The target is a DNA-directed DNA polymerase, or possibly one domain of it, from an uncultured Caudovirales phage.

Target sequence: MDEFFVIFSDTDQWYGSFLKENFGHCSVAKKISDDVFIFIDPFTTYVGCYLINSKFISNKLQDSKILYLKKELDKTEKTFSFGITPRTCVSVVKGFLGLEDRRVVTPYGLYQCLRKHGALKLN

Starting minibinder sequence: QDYKEKVYKIIKKELLSQGMSPEEAEKIAKEVIKELERIVDNFPDDDDDKKFAIVVYYDGDILHINIVLL

Folding the sequences together gives this model.
Amino acid sequence: MDEFFVIFSDTDQWYGSFLKENFGHCSVAKKISDDVFIFIDPFTTYVGCYLINSKFISNKLQDSKILYLKKELDKTEKTFSFGITPRTCVSVVKGFLGLEDRRVVTPYGLYQCLRKHGALKLN
Amino acid sequence: QDYKEKVYKIIKKELLSQGMSPEEAEKIAKEVIKELERIVDNFPDDDDDKKFAIVVYYDGDILHINIVLL
Repeated sequence: MDEFFVIFSDTDQWYGSFLKENFGHCSVAKKISDDVFIFIDPFTTYVGCYLINSKFISNKLQDSKILYLKKELDKTEKTFSFGITPRTCVSVVKGFLGLEDRRVVTPYGLYQCLRKHGALKLN
Repeated sequence: QDYKEKVYKIIKKELLSQGMSPEEAEKIAKEVIKELERIVDNFPDDDDDKKFAIVVYYDGDILHINIVLL
């Protein structure tokens, strides 16, 4: 069982006016040891990958909405690509979580999907 | 595709410098490489070569391992 923290926040990008407030961007952290997490923060020209601790996650609770979930990733199965898919923050986070729901295309859609599958609200 | 070995060494060196045991630093560095590979494998492969660079630096607080899209 892997532990994930999916983090939803606002965006300054022009398309943010077409997205739900607080759901303009998404990122994800995975716990890899007691106080070490890998944090994936996708942007247009690069994907940020950071080694962080639990304090970083606690600080994010102040200005972001965070879902917590436990998920078993299949070690023997490669994450599938379903043809040409636009690279967005949602597509990167979906790939990292192993979520294959093509209807999930916006950060709020991802939030709703994860909530339906039992992800816990941390705030 | 030598980014894995280079990044692994940089991560391990940084964790050791922070006082982590060699065994734990090796374990964490290996896990990070696995996760980076998963991210890269999910990039669209429209061409023969994937167009990215890995930029690694320590800012005094956080170790950054950015995957820059070319």

All structures and binding outcomes here are computed predictions, and none comes from an assay.

Problem: What does R38Y/I65G/N66L do to the starting binder, our first working design?

Solution: Predicted affinity falls sharply. Tyr38, in the binder's second helix, reaches the target's Lys75, Phe80 and Phe96. In the binder's second strand, however, Gly65 loses the backbone hydrogen bond to target Cys49, Leu66 leaves target Tyr46, and the binder shifts. Flexible glycine may undermine the pairing of binder and target strands.

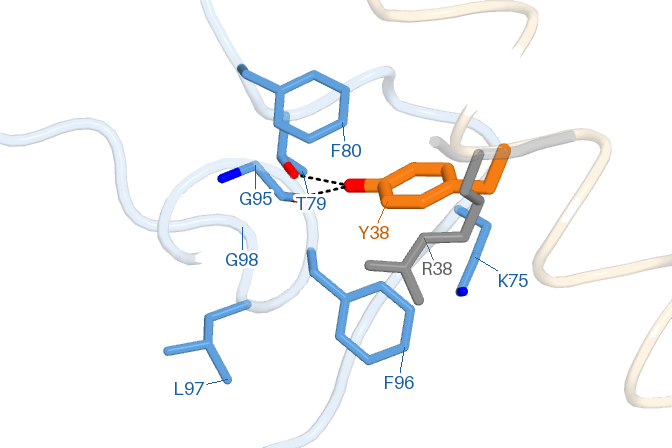
R38Y near target Lys75, Phe80 and Phe96, with the old side chain gray, the new one orange and target residues blue. The close-ups each come from a single predicted structure, whose polar contacts are dashed; the description keeps to bonds found in a majority of the models.

Problem: How does E35R/I39L/L63S compare with the working design?

Solution: It scores far below, and no reliable binding arrangement emerges. Originally, binder Glu35 forms a salt bridge with target Lys30, while Ile39 and Leu63 rest against target Phe96 and Leu51, respectively. Reversing the charge and making position 63 polar are both plausible causes.

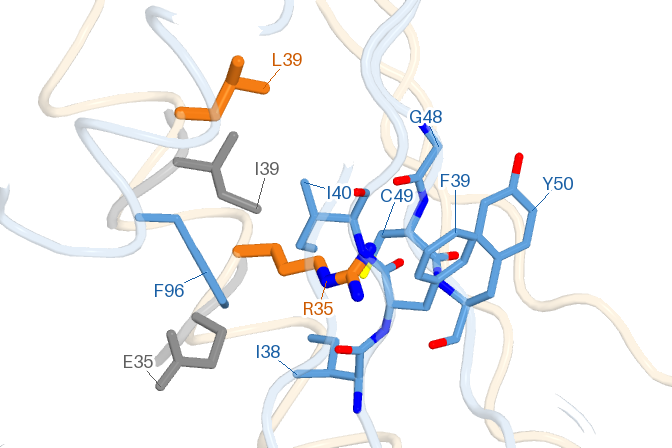
E35R/I39L laid onto the earlier pose, near target Ile38, Ile40 and Phe96.

Problem: What follows from V56I/L69I, one replacement in each binder strand?

Solution: Predicted affinity is essentially unchanged, so the working design stays. Neither residue at binder position 56 has a lasting target contact. Ile69 keeps the backbone hydrogen bond to target Thr45 and still touches target Arg87, which may be enough.

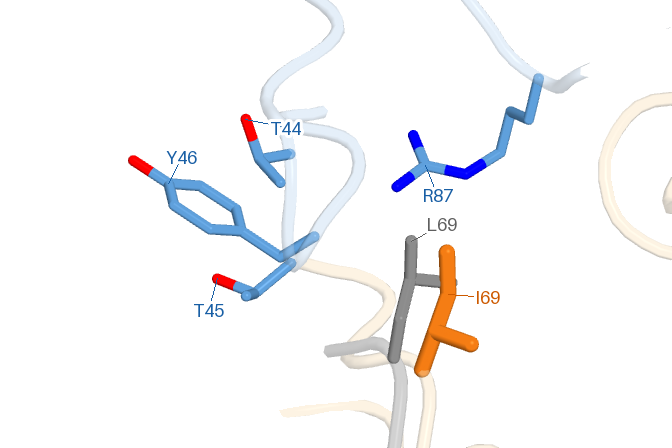
L69I beside target Thr45 and Arg87.

Problem: How does the binder fare with R38V/F43Y/P44K?

Solution: It scores about level and is not adopted. Val38 trades arginine's contacts with target Phe96 for one with Lys75, and no longer puts a positive charge near target Lys30. In the binder's loop, Tyr43 keeps phenylalanine's contacts and adds target Phe82, while Lys44 holds nothing. Gains and losses may cancel.

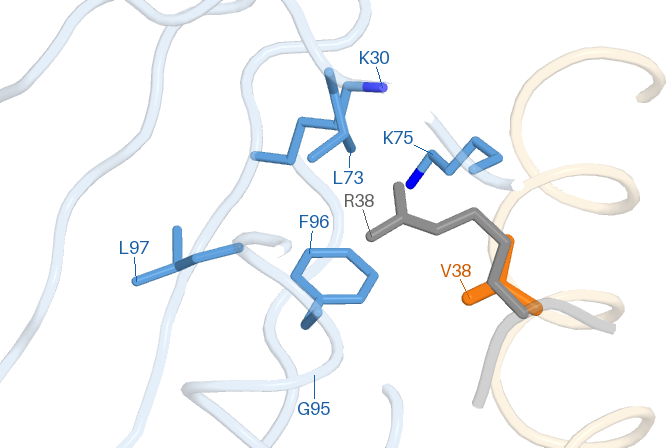
R38V among target Lys30, Lys75 and Phe96.

Problem: What is the effect of E35K/I39T in the second helix?

Solution: The binder is predicted to bind far more weakly and cannot be placed with confidence. Lysine would face target Lys30 with a like charge, and threonine offers less hydrophobic surface to target Ile40 and Phe96. Either could be responsible.

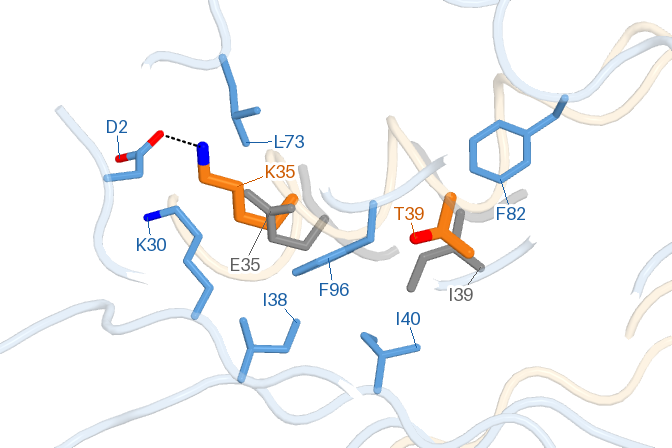
E35K/I39T near target Lys30, Ile40 and Phe96.

Problem: What happens in the step to I28P/L63A/I67V?

Solution: This is a much poorer predicted binder, with no dependable placement. Proline may distort the helix where binder Ile28 meets target Val36. Alanine offers target Leu51 less surface than Leu63 does, and Val67 shortens a residue whose backbone pairs with target Val47.

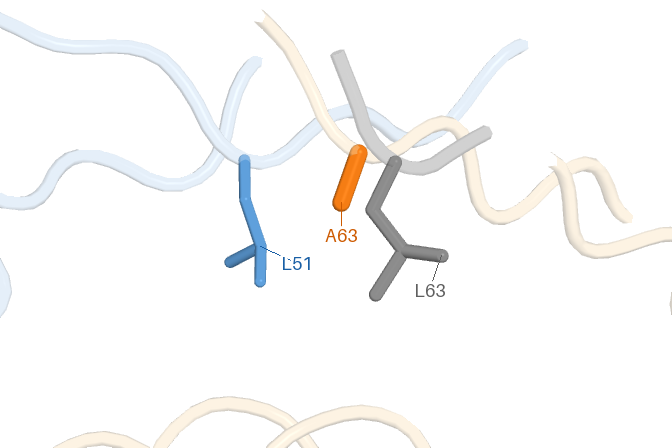
L63A beside target Leu51.

Problem: Is H64R/I67V, in the second strand, expected to help or hurt?

Solution: It is expected to hurt. Arg64 adds a hydrogen bond to target Tyr50, and Val67 keeps its backbone bond to target Val47. Elsewhere, binder Arg38 and Ile39 no longer lie against target Phe96, and Ile62 leaves target Tyr50. These losses may outweigh the new bond.

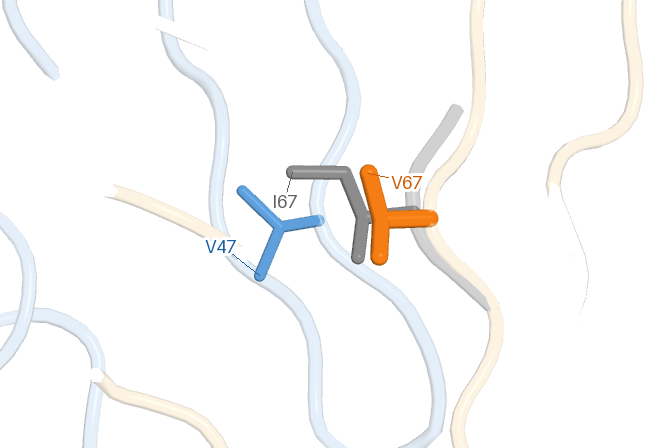
I67V beside target Val47.

Problem: Where does F43L/V68I/L69V leave the design?

Solution: Predicted affinity holds about steady, and the replacements are not kept. Leu43 loses target Val47 and only grazes Arg87, while Ile68 loosens its contact with target Tyr46. Val69 preserves the backbone bond to target Thr45. This end of the interface seems tolerant of hydrophobic substitutions.

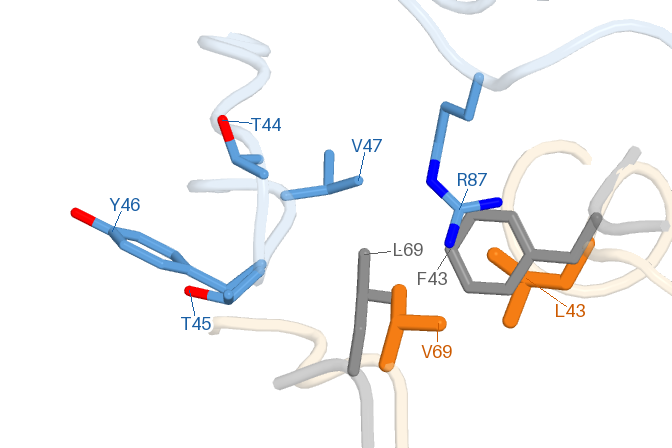
L69V and F43L near target Thr45, Val47 and Arg87.

Problem: What comes of L36F/R38F/N66E?

Solution: The variant scores below the working design. Binder Phe36 still meets target Cys49, and Phe38 lies against target Phe80 and Phe96 but lacks arginine's hydrogen bond. Glu66 gives up target Tyr46, and binder Leu69 leaves target Arg87. The added aromatic surface apparently fails to compensate.

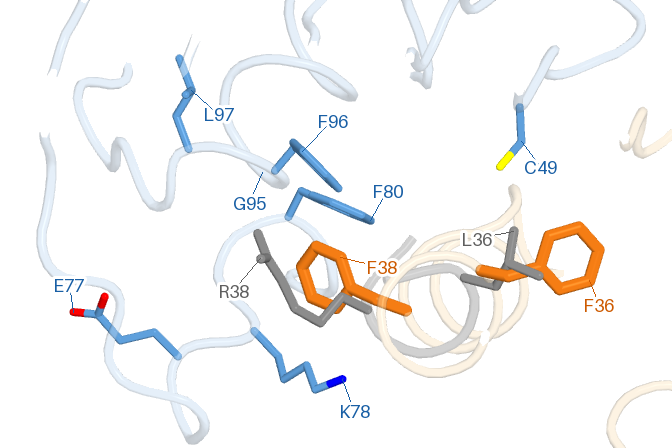
R38F and L36F with target Cys49, Phe80 and Phe96.

Problem: How does predicted binding respond to L36M/I62F?

Solution: Predicted affinity falls. Met36 only brushes target Cys49, which leucine contacts firmly. Phe62, in the loop before the binder's second strand, keeps target Phe56 but exchanges Tyr50 for Ile52. Both replacements remain hydrophobic, so shape may be the difficulty.

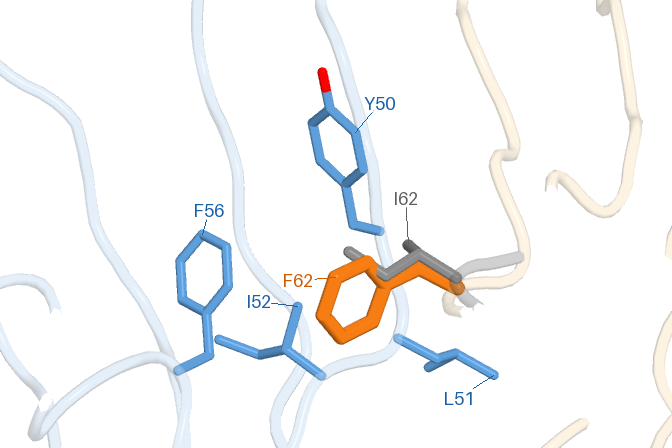
I62F near target Tyr50, Ile52 and Phe56.

Problem: What does the step to R38L/I39A/L69Q bring?

Solution: It gives a poorer predicted binder. Leu38 touches target Phe80 and Phe96 without arginine's hydrogen bond, and the small Ala39 no longer reaches target Ile40. Gln69 keeps its backbone bond but loses target Arg87. Reduced hydrophobic contact at positions 39 and 69 may contribute.

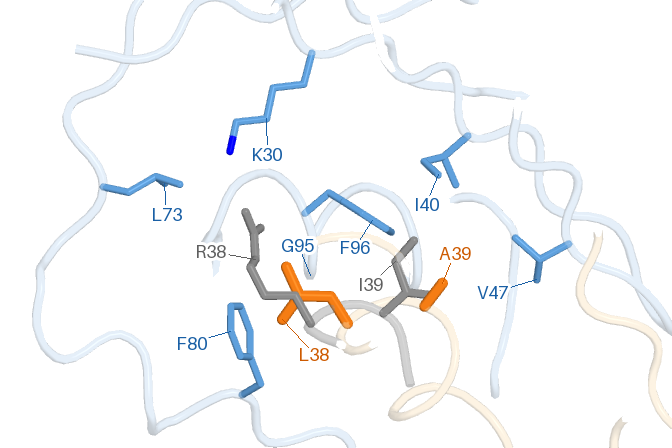
R38L and I39A near target Ile40, Phe80 and Phe96.

Problem: How does E35D/D46Q fare?

Solution: Predicted affinity rises, and this becomes the working design. The shorter Asp35 preserves the salt bridge with target Lys30 and the contacts with Ile38 and Phe96, and binder Glu31 now pairs with Lys30 too. Gln46 removes a loop charge and has no lasting contact. The extra salt bridge may help, although binder Leu63 loses its backbone bond to target Leu51. Neither replacement is tested alone.

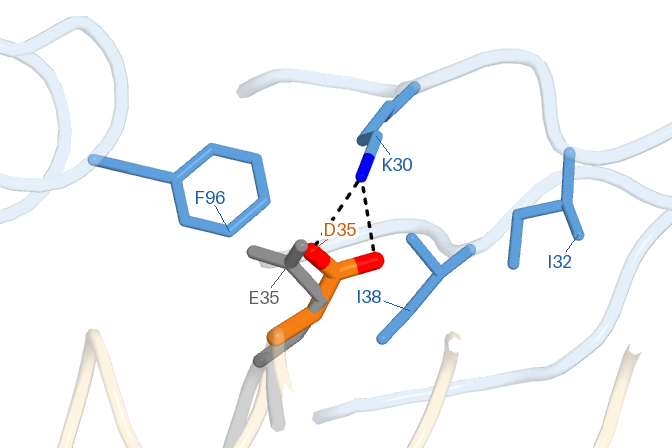
E35D with target Lys30, Ile32, Ile38 and Phe96.

Problem: What does D35W/I39E do to this new working design?

Solution: It is expected to hurt greatly. Trp35 gives up the salt bridge with target Lys30 and lies against Ile40, Val47, Cys49 and Phe96. Glu39 abandons its hydrophobic partners to pair with target Arg87, and the binder shifts. Swapping the acidic and hydrophobic roles seems to suit this surface badly.

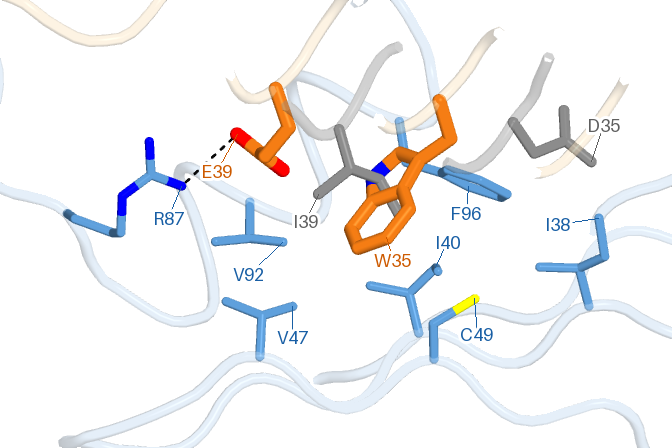
D35W/I39E among target Ile40, Val47, Cys49, Arg87 and Phe96.

Problem: What is predicted for N42Y/L63M/I65P?

Solution: The binder is predicted to bind more weakly. Tyr42, on the second helix, trades hydrogen bonds with target Thr79 and Gly95 for one with Ser91. Met63 and Pro65 make no stable contacts, and the binder moves. Proline has no amide hydrogen to donate, which probably disrupts pairing with target Cys49.

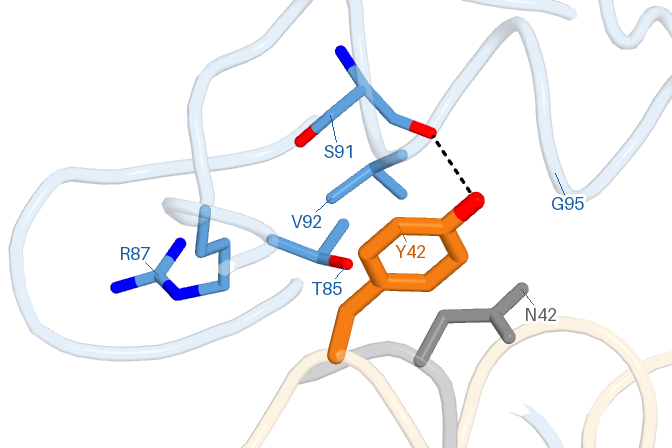
N42Y near target Arg87, Ser91 and Gly95, with the old binder laid onto the new pose.

Problem: How does L15M/L63H compare?

Solution: It scores below the working design. Met15, in the binder's first helix, and His63 only skim target Leu51, but the leucines they replace also touch it lightly. Binder Phe43 loses target Val47. These small changes do not clearly explain the drop.

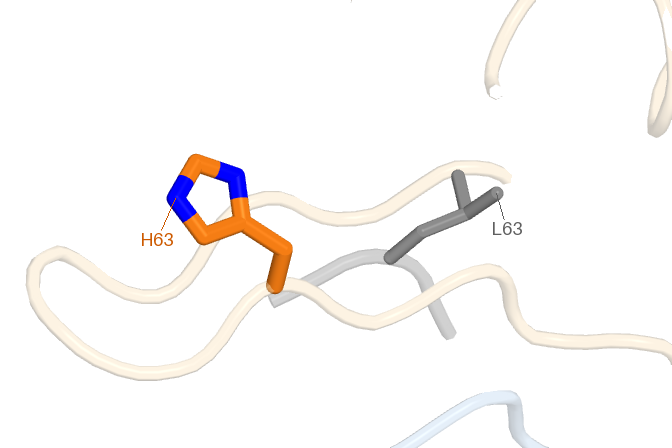
L63H with the old binder laid onto the new pose, and no target residue close enough to draw.

Problem: What results from E24R/I28V/P44A?

Solution: The binder is predicted to bind more tightly, and this becomes the working design. Arg24, in the second helix, forms hydrogen bonds with target Ser33 and the backbone of Asp34, where glutamate barely reached Ser33. Val28 keeps target Ile32 and Val36, and Ala44 grazes target Ser81. A positive side chain plausibly suits this acidic loop, though the step does not isolate its effect.

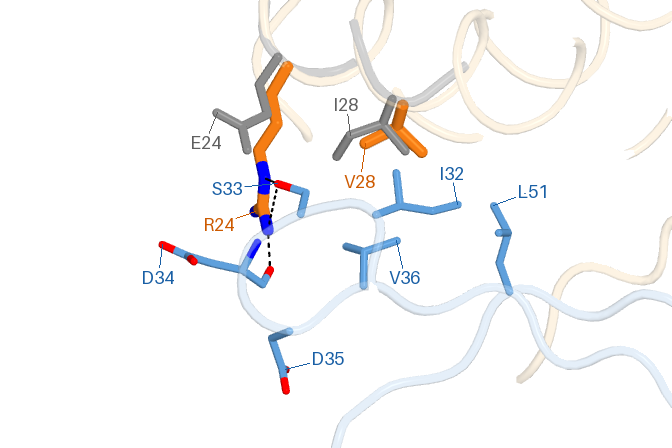
I28V and E24R near target Ile32, Ser33, Asp34 and Val36.

This last design is the best overall. It carries E24R/I28V/E35D/P44A/D46Q, has a confidently modelled interface and is a far better predicted binder than the start.

Final sequence: QDYKEKVYKIIKKELLSQGMSPERAEKVAKEVIKDLERIVDNFADQDDDKKFAIVVYYDGDILHINIVLL

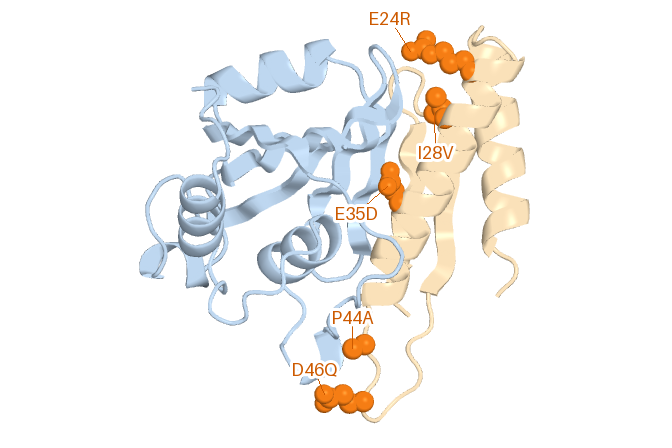
The final complex, with the target pale blue, the binder pale orange and side chains that differ from the start as orange spheres.

The predictions favor a binder that grips this target with a strand and a helix. Binder positions 63, 65, 67 and 69 pair through their backbones with target Leu51, Cys49, Val47 and Thr45. The best design keeps Leu63, Ile65 and Ile67, with Ile62 against target Tyr50, Ile52 and Phe56. Leucine, isoleucine and valine all appear acceptable at 69.

Along the helix, the predictions favor an acid at 35 facing target Lys30, with aspartate in the best design. They also favor hydrophobic Leu36 against target Cys49 and Ile39 against target Ile40 and Phe96. Arg24 reaches the target's Ser33 and Asp34, while Val28 suffices for its Ile32 and Val36. Positions 38 and 43 appear to allow some variation, though no variant there improves the prediction.

The predictions disfavor variants with a positive or bulky residue at 35, a small or polar one at 39, a replacement for Leu63, or glycine or proline at 65. Because every step combines replacements, these preferences remain inferences.